Scientist: This site on O-acetyl-ADP-ribose deacetylase from Desulfovibrionaceae scatters greasy side chains among charged ones. A 65-residue minibinder has to cover the grease without burying unpartnered charges.

The target sequence is: MVRACWNLDGGALCLMQGDITTARVDAVVNAANSSLAGGGGVDGAIHRAAGPQLLEACQKIVAARGTLPPGQAVTTPGFDMPARHVIHTVGPIWHGGDSGEPETLRSAWVESLREADAHDAVTVAFPAISTGVYGYPADQAAALALEIAAESLKATRVEKIYVYLHGETSWQTWLAEATKQFGEPHQPQQQ

The starting binder is: QRRRNARGFFRRLMESFLERYLEKEGFSPAEIEAFLRLYFDEGMPIDALIALVKRRREEREAARQ

Backbone model:
């Protein structure tokens, strides 16, 4: 499994090239839709790995509270996944950047980390929220996300943040931005 | 150390972002404070806040002729 890690103030941040559904972490963040209905991509993979109880839990949330607005987060158990919790969040659909998309993406990250902290999660795995079919430019999303992740390690119970990336282009984009913000990754060569 | 007042930390992080956004949209300090109360104290979702901001901008533009 390809990874790059940084030791930051208050914890570690790692980029991972692999399957987020296998992450042995306290919480996995799901790039959900507002109806919490499942779908394709990471959302579909998480629902398949967690089993049918995940959708049942999501349906109860929507029945009780309505749809989950973009920029908000809500937590379910992880069910059949190794992760103990799934934090469902809805990122923005990209419409050019002048419709509050950066603010909405910031909110999705911040609210997911608030949920993680509230559930005593020490380790959290994130996907690249909004950078798939939602169209958020990957370099801009990475810059925003890495800043928020690094700041949260300073002041929350979260001590390790993993960002799971799919594909070589996504990997190179996030690696370049993380290197720009944090310097060269800390690589124990034989590990 | 990392468990200190995380609730206040999350508010401060979002508050600075929202203040800059609202300043760029041209709102006064009093208006910005009112938007922040809607978000933080009344729990207005961010998408609803953004929609309100855009509507207020449109009303301001219409009033200027």
């Amino acid at each position: 499994m390809v990874r790059a890690c940084w030791n930051l103030d208050g914890g570690a941040l790692c980029l991972m090239q692999g399957d987020i559904t296998t992450a042995r972490v306290d919480a996995v963040v799901n790039a959900a839709n507002s109806s919490l209905a499942g779908g394709g991509g990471v959302d579909g993979a998480i629902h398949r790995a967690a089993g049918p109880q995940l959708l049942e839990a999501c349906q109860k949330i929507v029945a009780a509270r309505g749809t989950l607005p973009p920029g908000q987060a809500v937590t379910t158990p992880g069910f059949d996944m190794p992760a103990r919790h799934v934090i469902h969040t809805v990122g923005p659909i990209w419409h050019g950047g002048d419709s509050g998309e950066p603010e909405t993406l910031r909110s999705a990250w911040v609210e997911s980390l608030r949920e993680a902290d509230a559930h005593d999660a020490v380790t959290v795995a994130f996907p690249a929220i909004s950078t798939g079919v939602y169209g958020y430019p990957a370099d801009q999303a990475a810059a925003l996300a890495l800043e928020i992740a690094a700041e949260s390690l300073k002041a929350t119970r979260v001590e390790k943040i993993y960002v799971y990336l799919h594909g070589e282009t996504s990997w190179q984009t996030w690696l370049a931005e993380a290197t720009k913000q944090f310097g060269e990754p800390h690589q124990p060569q034989q590990q | 150390q990392r468990r200190r007042n995380a609730r206040g930390f999350f508010r401060r992080l979002m508050e600075s972002f929202l203040e800059r956004y609202l300043e760029k949209e041209g709102f006064s300090p009093a208006e910005i404070e009112a938007f922040l109360r809607l978000y933080f104290d009344e729990g207005m979702p961010i998408d609803a806040l953004i929609a309100l901001v855009k509507r207020r901008r449109e009303e301001r533009e219409a009033a200027r002729q």

Colleague: The structures and outcomes here are all computed predictions, with no experimental check. The binder's first helix lies against the target helices bearing Val110 and Glu151, while its third reaches Gly100 and Glu103. Each mutant is compared with the baseline, the best design so far.

Scientist: True or false: the F9L mutant is predicted to bind less tightly than the starting design.

Colleague: False; it is predicted to bind more tightly. On the first helix, Phe9 touches the target's Glu151, Ser152, Ala155 and Thr156. Leucine gives up Thr156, but the binder's Leu13 gains contact with Glu151 and a backbone hydrogen bond to Arg106. The smaller side chain may let the helix settle. F9L enters the baseline.

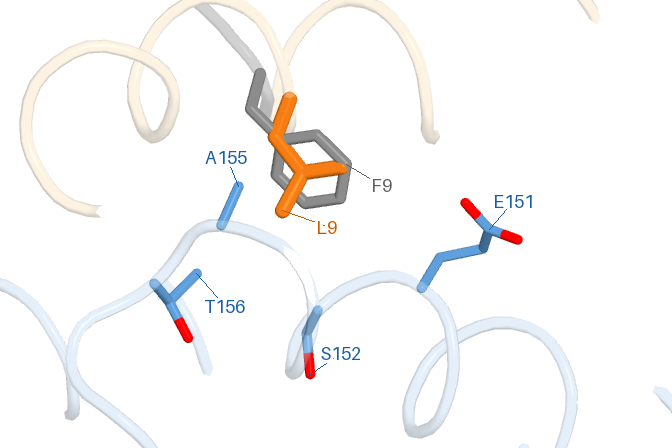
F9L beside target Glu151, Ser152, Ala155 and Thr156, with the old side chain gray, the new one orange and the target blue. Dashes in these pictures mark polar contacts in a single prediction; the text goes by what most predictions agree on, which may be fewer bonds.

Scientist: Could R3F weaken the interaction?

Colleague: Yes, it is predicted to weaken it. Arg3, in the binder's opening loop, sits near the target's Arg157, while phenylalanine only grazes Ala155. Removing like-charge repulsion ought to help, so the contacts don't explain the loss. Arg3 stays.

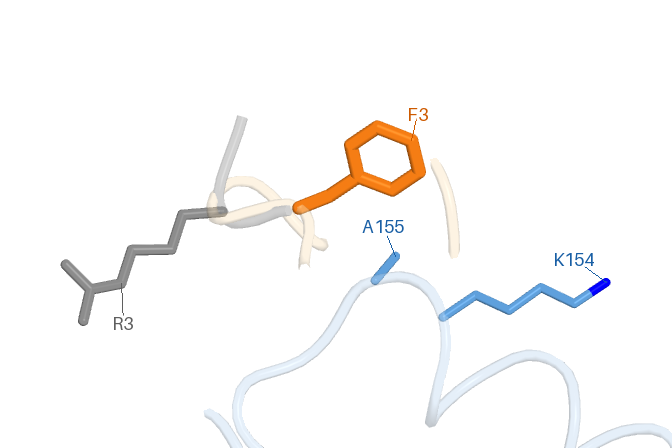
R3F near target Lys154 and Ala155, with the old binder laid onto the new pose.

Scientist: Would you expect L18N to help the binder engage?

Colleague: No, it is expected to hinder engagement severely. Leu18 only brushes the target's Glu103, yet with asparagine the binder has no reliably predicted placement. Perhaps leucine supports the binder's own fold, which a polar side chain with poor helix propensity could unsettle. Leu18 stays.

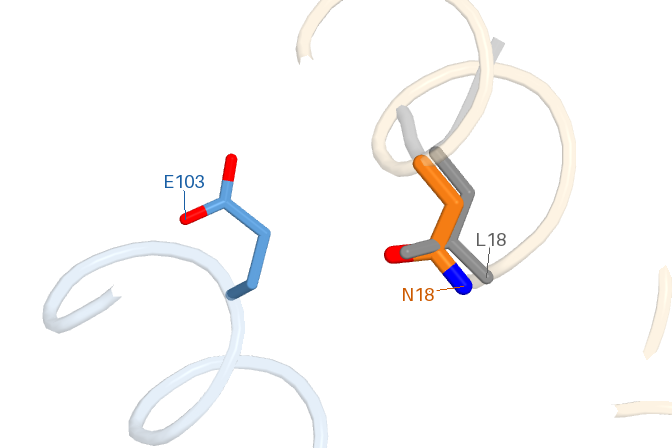
L18N near target Glu103.

Scientist: What does L13I do to predicted binding strength?

Colleague: Predicted strength decreases. Leu13 touches the target's Val110 and Glu151 and has that backbone bond to Arg106. Isoleucine keeps only Glu151, although the binder's Arg2 and Phe17 find new contacts. Branching next to the backbone probably fits less well, so leucine remains.

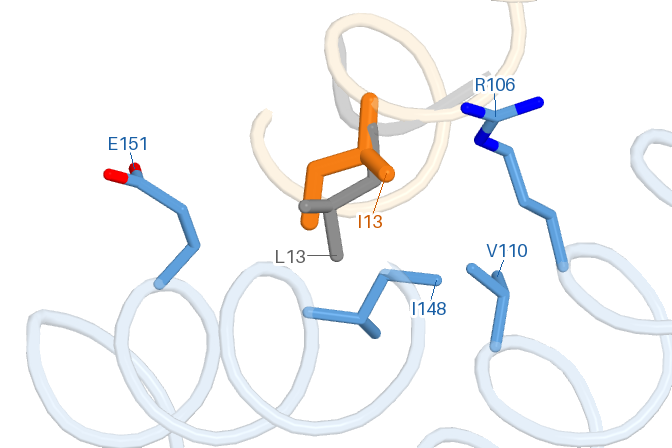
L13I among target Arg106, Val110, Ile148 and Glu151.

Scientist: Would one anticipate poorer predicted binding from A6P/L13A/K54E?

Colleague: Yes, much weaker binding is predicted. Ala13 loses the target's Val110 and hardly reaches Arg106 or Glu151. Pro6 stays peripheral but could strain the first helix. On the third, Glu54 loosens lysine's contact with the target's Ser99 and brings negative charge near Asp98. The binder's Phe10 also loses Asp117. Any of these swaps could contribute, and none is kept.

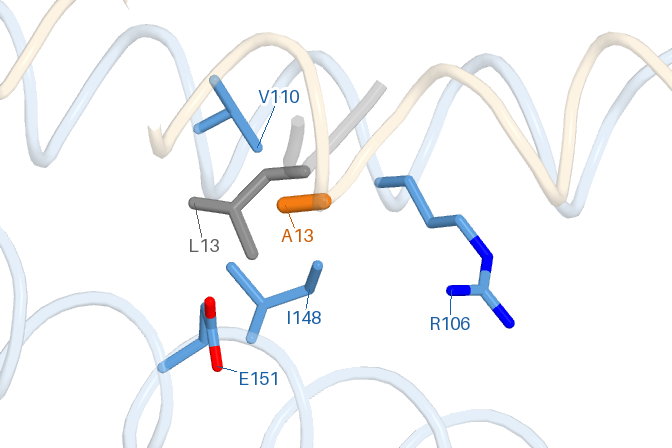
L13A among target Arg106, Val110, Ile148 and Glu151.

Scientist: Is L9D/F17L/Y21L predicted to make the binder stick better?

Colleague: No, modelled binding is far worse. Asp9 trades leucine's packing for a hydrogen bond between its backbone and that of the target's Ala155. Leu17 loses the ring's contacts with Pro102, Glu103 and Arg106, and Leu21 has no steady partner. The binder shifts, and new polar links to the target's Glu147 and Glu111 apparently cannot compensate. Blame can't be assigned to one swap, and the baseline stands.

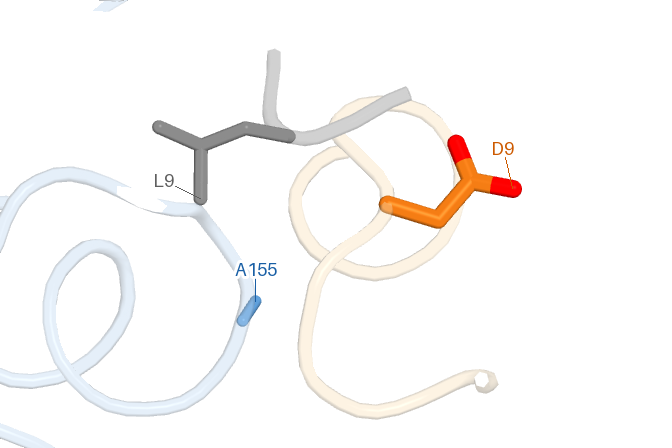
L9D near target Ala155, with the old binder laid onto the new pose.

Scientist: True or false: the A6V mutant is expected to bind less tightly than the baseline.

Colleague: False; predicted binding is roughly equal. Ala6 skims the target's Asp117 and Ala155, and valine adds only a glancing touch on Thr156. The extra carbon seems to bury little, and the swap is dropped.

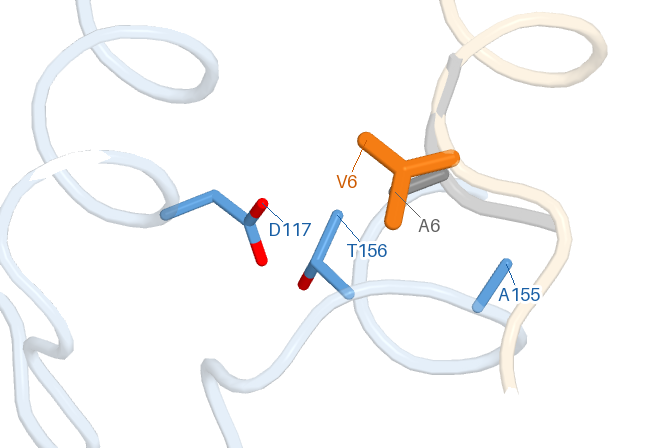
A6V near target Asp117, Ala155 and Thr156.

Scientist: Could Y21W weaken the interaction?

Colleague: Unlikely; it is expected to stay similar. Either ring, farther along the first helix, rests against the target's Glu103. The binder's Ala6 gains contact with Thr156, to no evident benefit. Tyr21 stays.

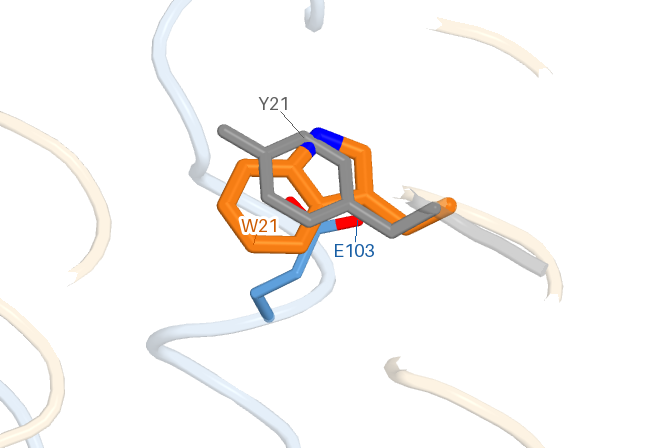
Y21W against target Glu103.

Scientist: Would you expect L13F to help?

Colleague: No, it is predicted to hinder binding greatly. Phenylalanine keeps leucine's links to the target's Arg106, Val110 and Glu151 and adds Ile148, but the binder's Leu9 loses Ser152. The contacts hardly account for so large a drop, though the ring may wedge the helix outward. The swap is rejected.

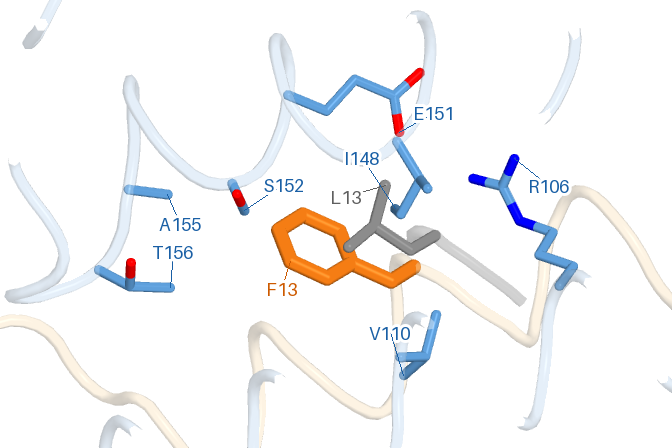
L13F amid target Arg106, Val110, Ile148, Glu151 and Ser152.

Scientist: What is the impact of P45Q?

Colleague: Predicted binding strength increases. Pro45, in the loop before the third helix, scarcely reaches the target's Gln72, whereas glutamine lies against it. A longer, flexible, polar side chain plausibly suits that polar neighbour. P45Q joins F9L in the baseline.

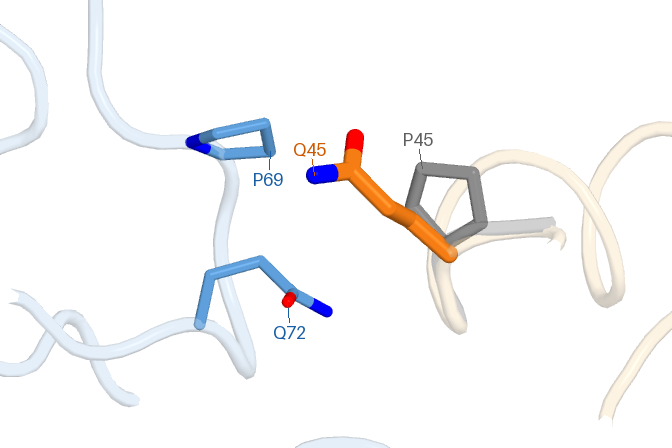
P45Q near target Pro69 and Gln72.

Scientist: Is the F10W/L13V/Y21F mutant expected to bind less well than the baseline?

Colleague: Yes, its predicted binding is far weaker. Phe10 spans the target's Val110, Leu113, Arg114, Asp117 and Thr156, and tryptophan loses Asp117. Leu13, which in this baseline also touches Ile148, loses Glu151 on becoming valine. Phe21 keeps Glu103 and adds Gly100. Valine is suspect, given isoleucine's result, but no swap is isolated here. None carries forward.

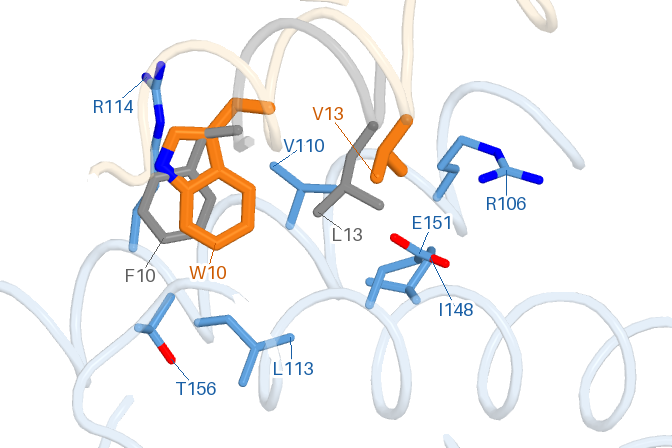
F10W and L13V among target Val110, Leu113, Arg114, Ile148, Glu151 and Thr156.

Scientist: Is A6S/F17A/I50V expected to make it stick better?

Colleague: Yes, predicted binding improves. Ser6 exchanges alanine's contact with the target's Thr156 for a hydrogen bond to Asp117, a natural partner for a hydroxyl. Ala17 keeps Arg106 but releases Pro102 and Glu103. Val50, on the third helix, touches Gly100 as isoleucine does.

Elsewhere, the binder's Arg3 gains Ala155 and Tyr21 gains Gly100, while Lys54 loses Ser99 and Arg20 comes near the like-charged Arg106. The new bond or a closer fit could explain the gain, but the credit belongs to the set, which enters the baseline whole.

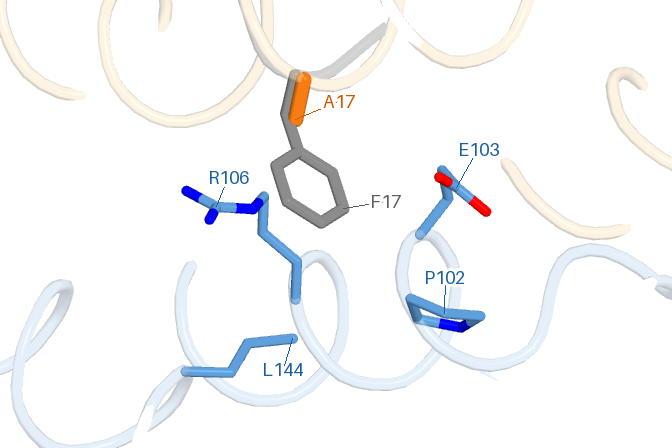
F17A near target Pro102, Glu103, Arg106 and Leu144.

Scientist: True or false: on this baseline, the L13F mutant is predicted to bind less tightly.

Colleague: True, according to the prediction. The ring keeps the target's Val110, Ile148 and Glu151 but loses the backbone bond to Arg106. The binder's Leu9 again loses Ser152, and Arg3 loses Ala155. That is consistent with crowding, and Leu13 remains.

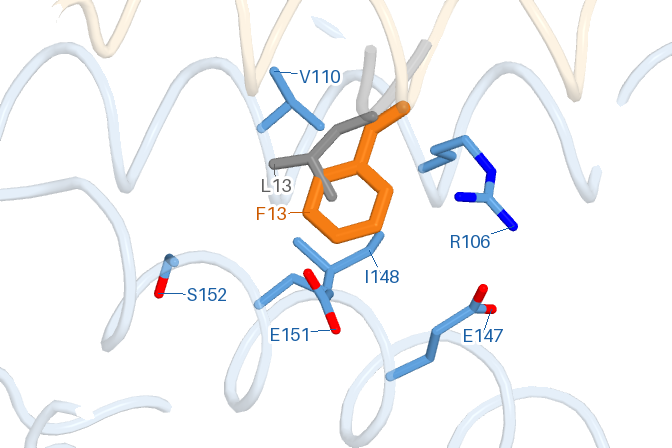
L13F amid target Arg106, Val110, Ile148, Glu151 and Ser152.

Scientist: Could K24R weaken the interaction?

Colleague: Unlikely; it is predicted to stay about level. Late in the first helix, Lys24 forms a salt bridge with the target's Asp98, while arginine pairs with Glu103 instead. The binder's Arg3 slips off Ala155. One ion pair seems as good as the other, and lysine stays.

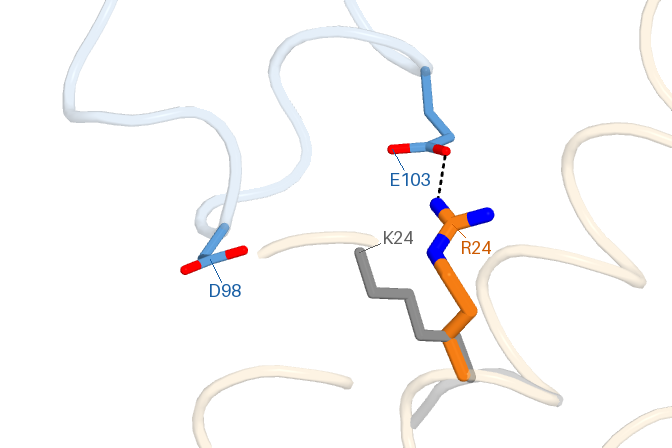
K24R near target Asp98 and Glu103.

Scientist: Would you expect Q45Y to help?

Colleague: No, modelled engagement seems unaffected. Tyrosine keeps glutamine's contact with the target's Gln72 and adds Pro69, but the binder's Asp47 loses Pro69 and Arg3 loses Ala155. The changes may cancel. Gln45 stays.

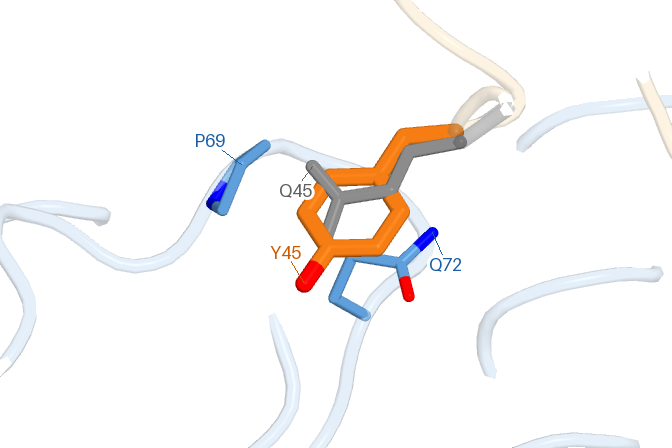
Q45Y beside target Pro69 and Gln72.

Scientist: What impact does Y21W have on the present baseline?

Colleague: Predicted strength is essentially unchanged. Tyr21 touches the target's Gly100 and Glu103, and tryptophan only Glu103. The larger ring again seems to offer nothing, so tyrosine remains.

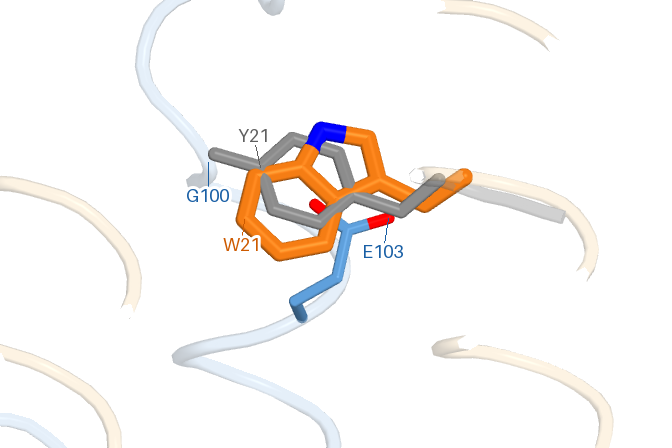
Y21W near target Gly100 and Glu103.

Scientist: Which design comes out best overall?

Colleague: The one carrying A6S/F9L/F17A/P45Q/I50V. It is predicted to bind far better than the start, with a confidently modelled interface.

Its sequence is: QRRRNSRGLFRRLMESALERYLEKEGFSPAEIEAFLRLYFDEGMQIDALVALVKRRREEREAARQ

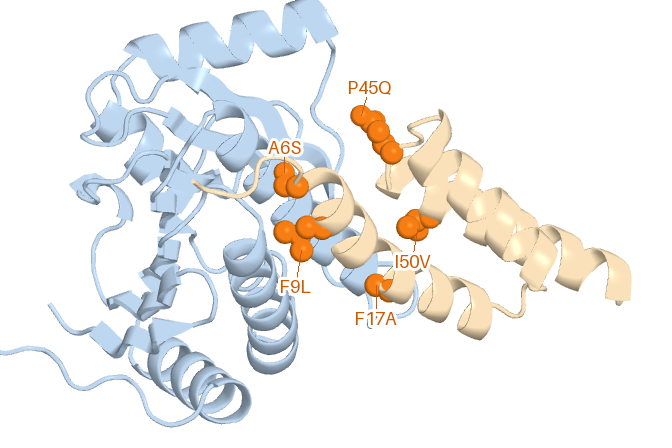
The final complex, with the target pale blue, the binder pale orange and the side chains that differ from the start as orange spheres.

Scientist: So what does this target want from a binder?

Colleague: The predictions favor a well-fitted hydrophobic face on the first helix. The binder's Phe10, Leu13 and Met14 surround the target's Val110, and Leu9 lies against Glu151, Ser152 and Ala155. Leucine beats phenylalanine at binder positions 9 and 13, and every mutant that replaces Leu13 fares worse. Leu18 and Arg3 are worth keeping, although their contacts don't show why.

Around that core, they favor polar partners on the binder: Ser6 for the target's Asp117, lysine or arginine at 24 for Asp98 or Glu103, and glutamine or tyrosine at 45 for Gln72. Tyrosine or tryptophan serves at 21, and the binder's Ile46 and Val50 cover the patch around Gly100 and Glu103. Ser6, Ala17 and Val50 are supported only as a set.

The things to avoid are a ring or branching next to the backbone at 13, asparagine at 18, and the assumption that a bigger side chain will grip better.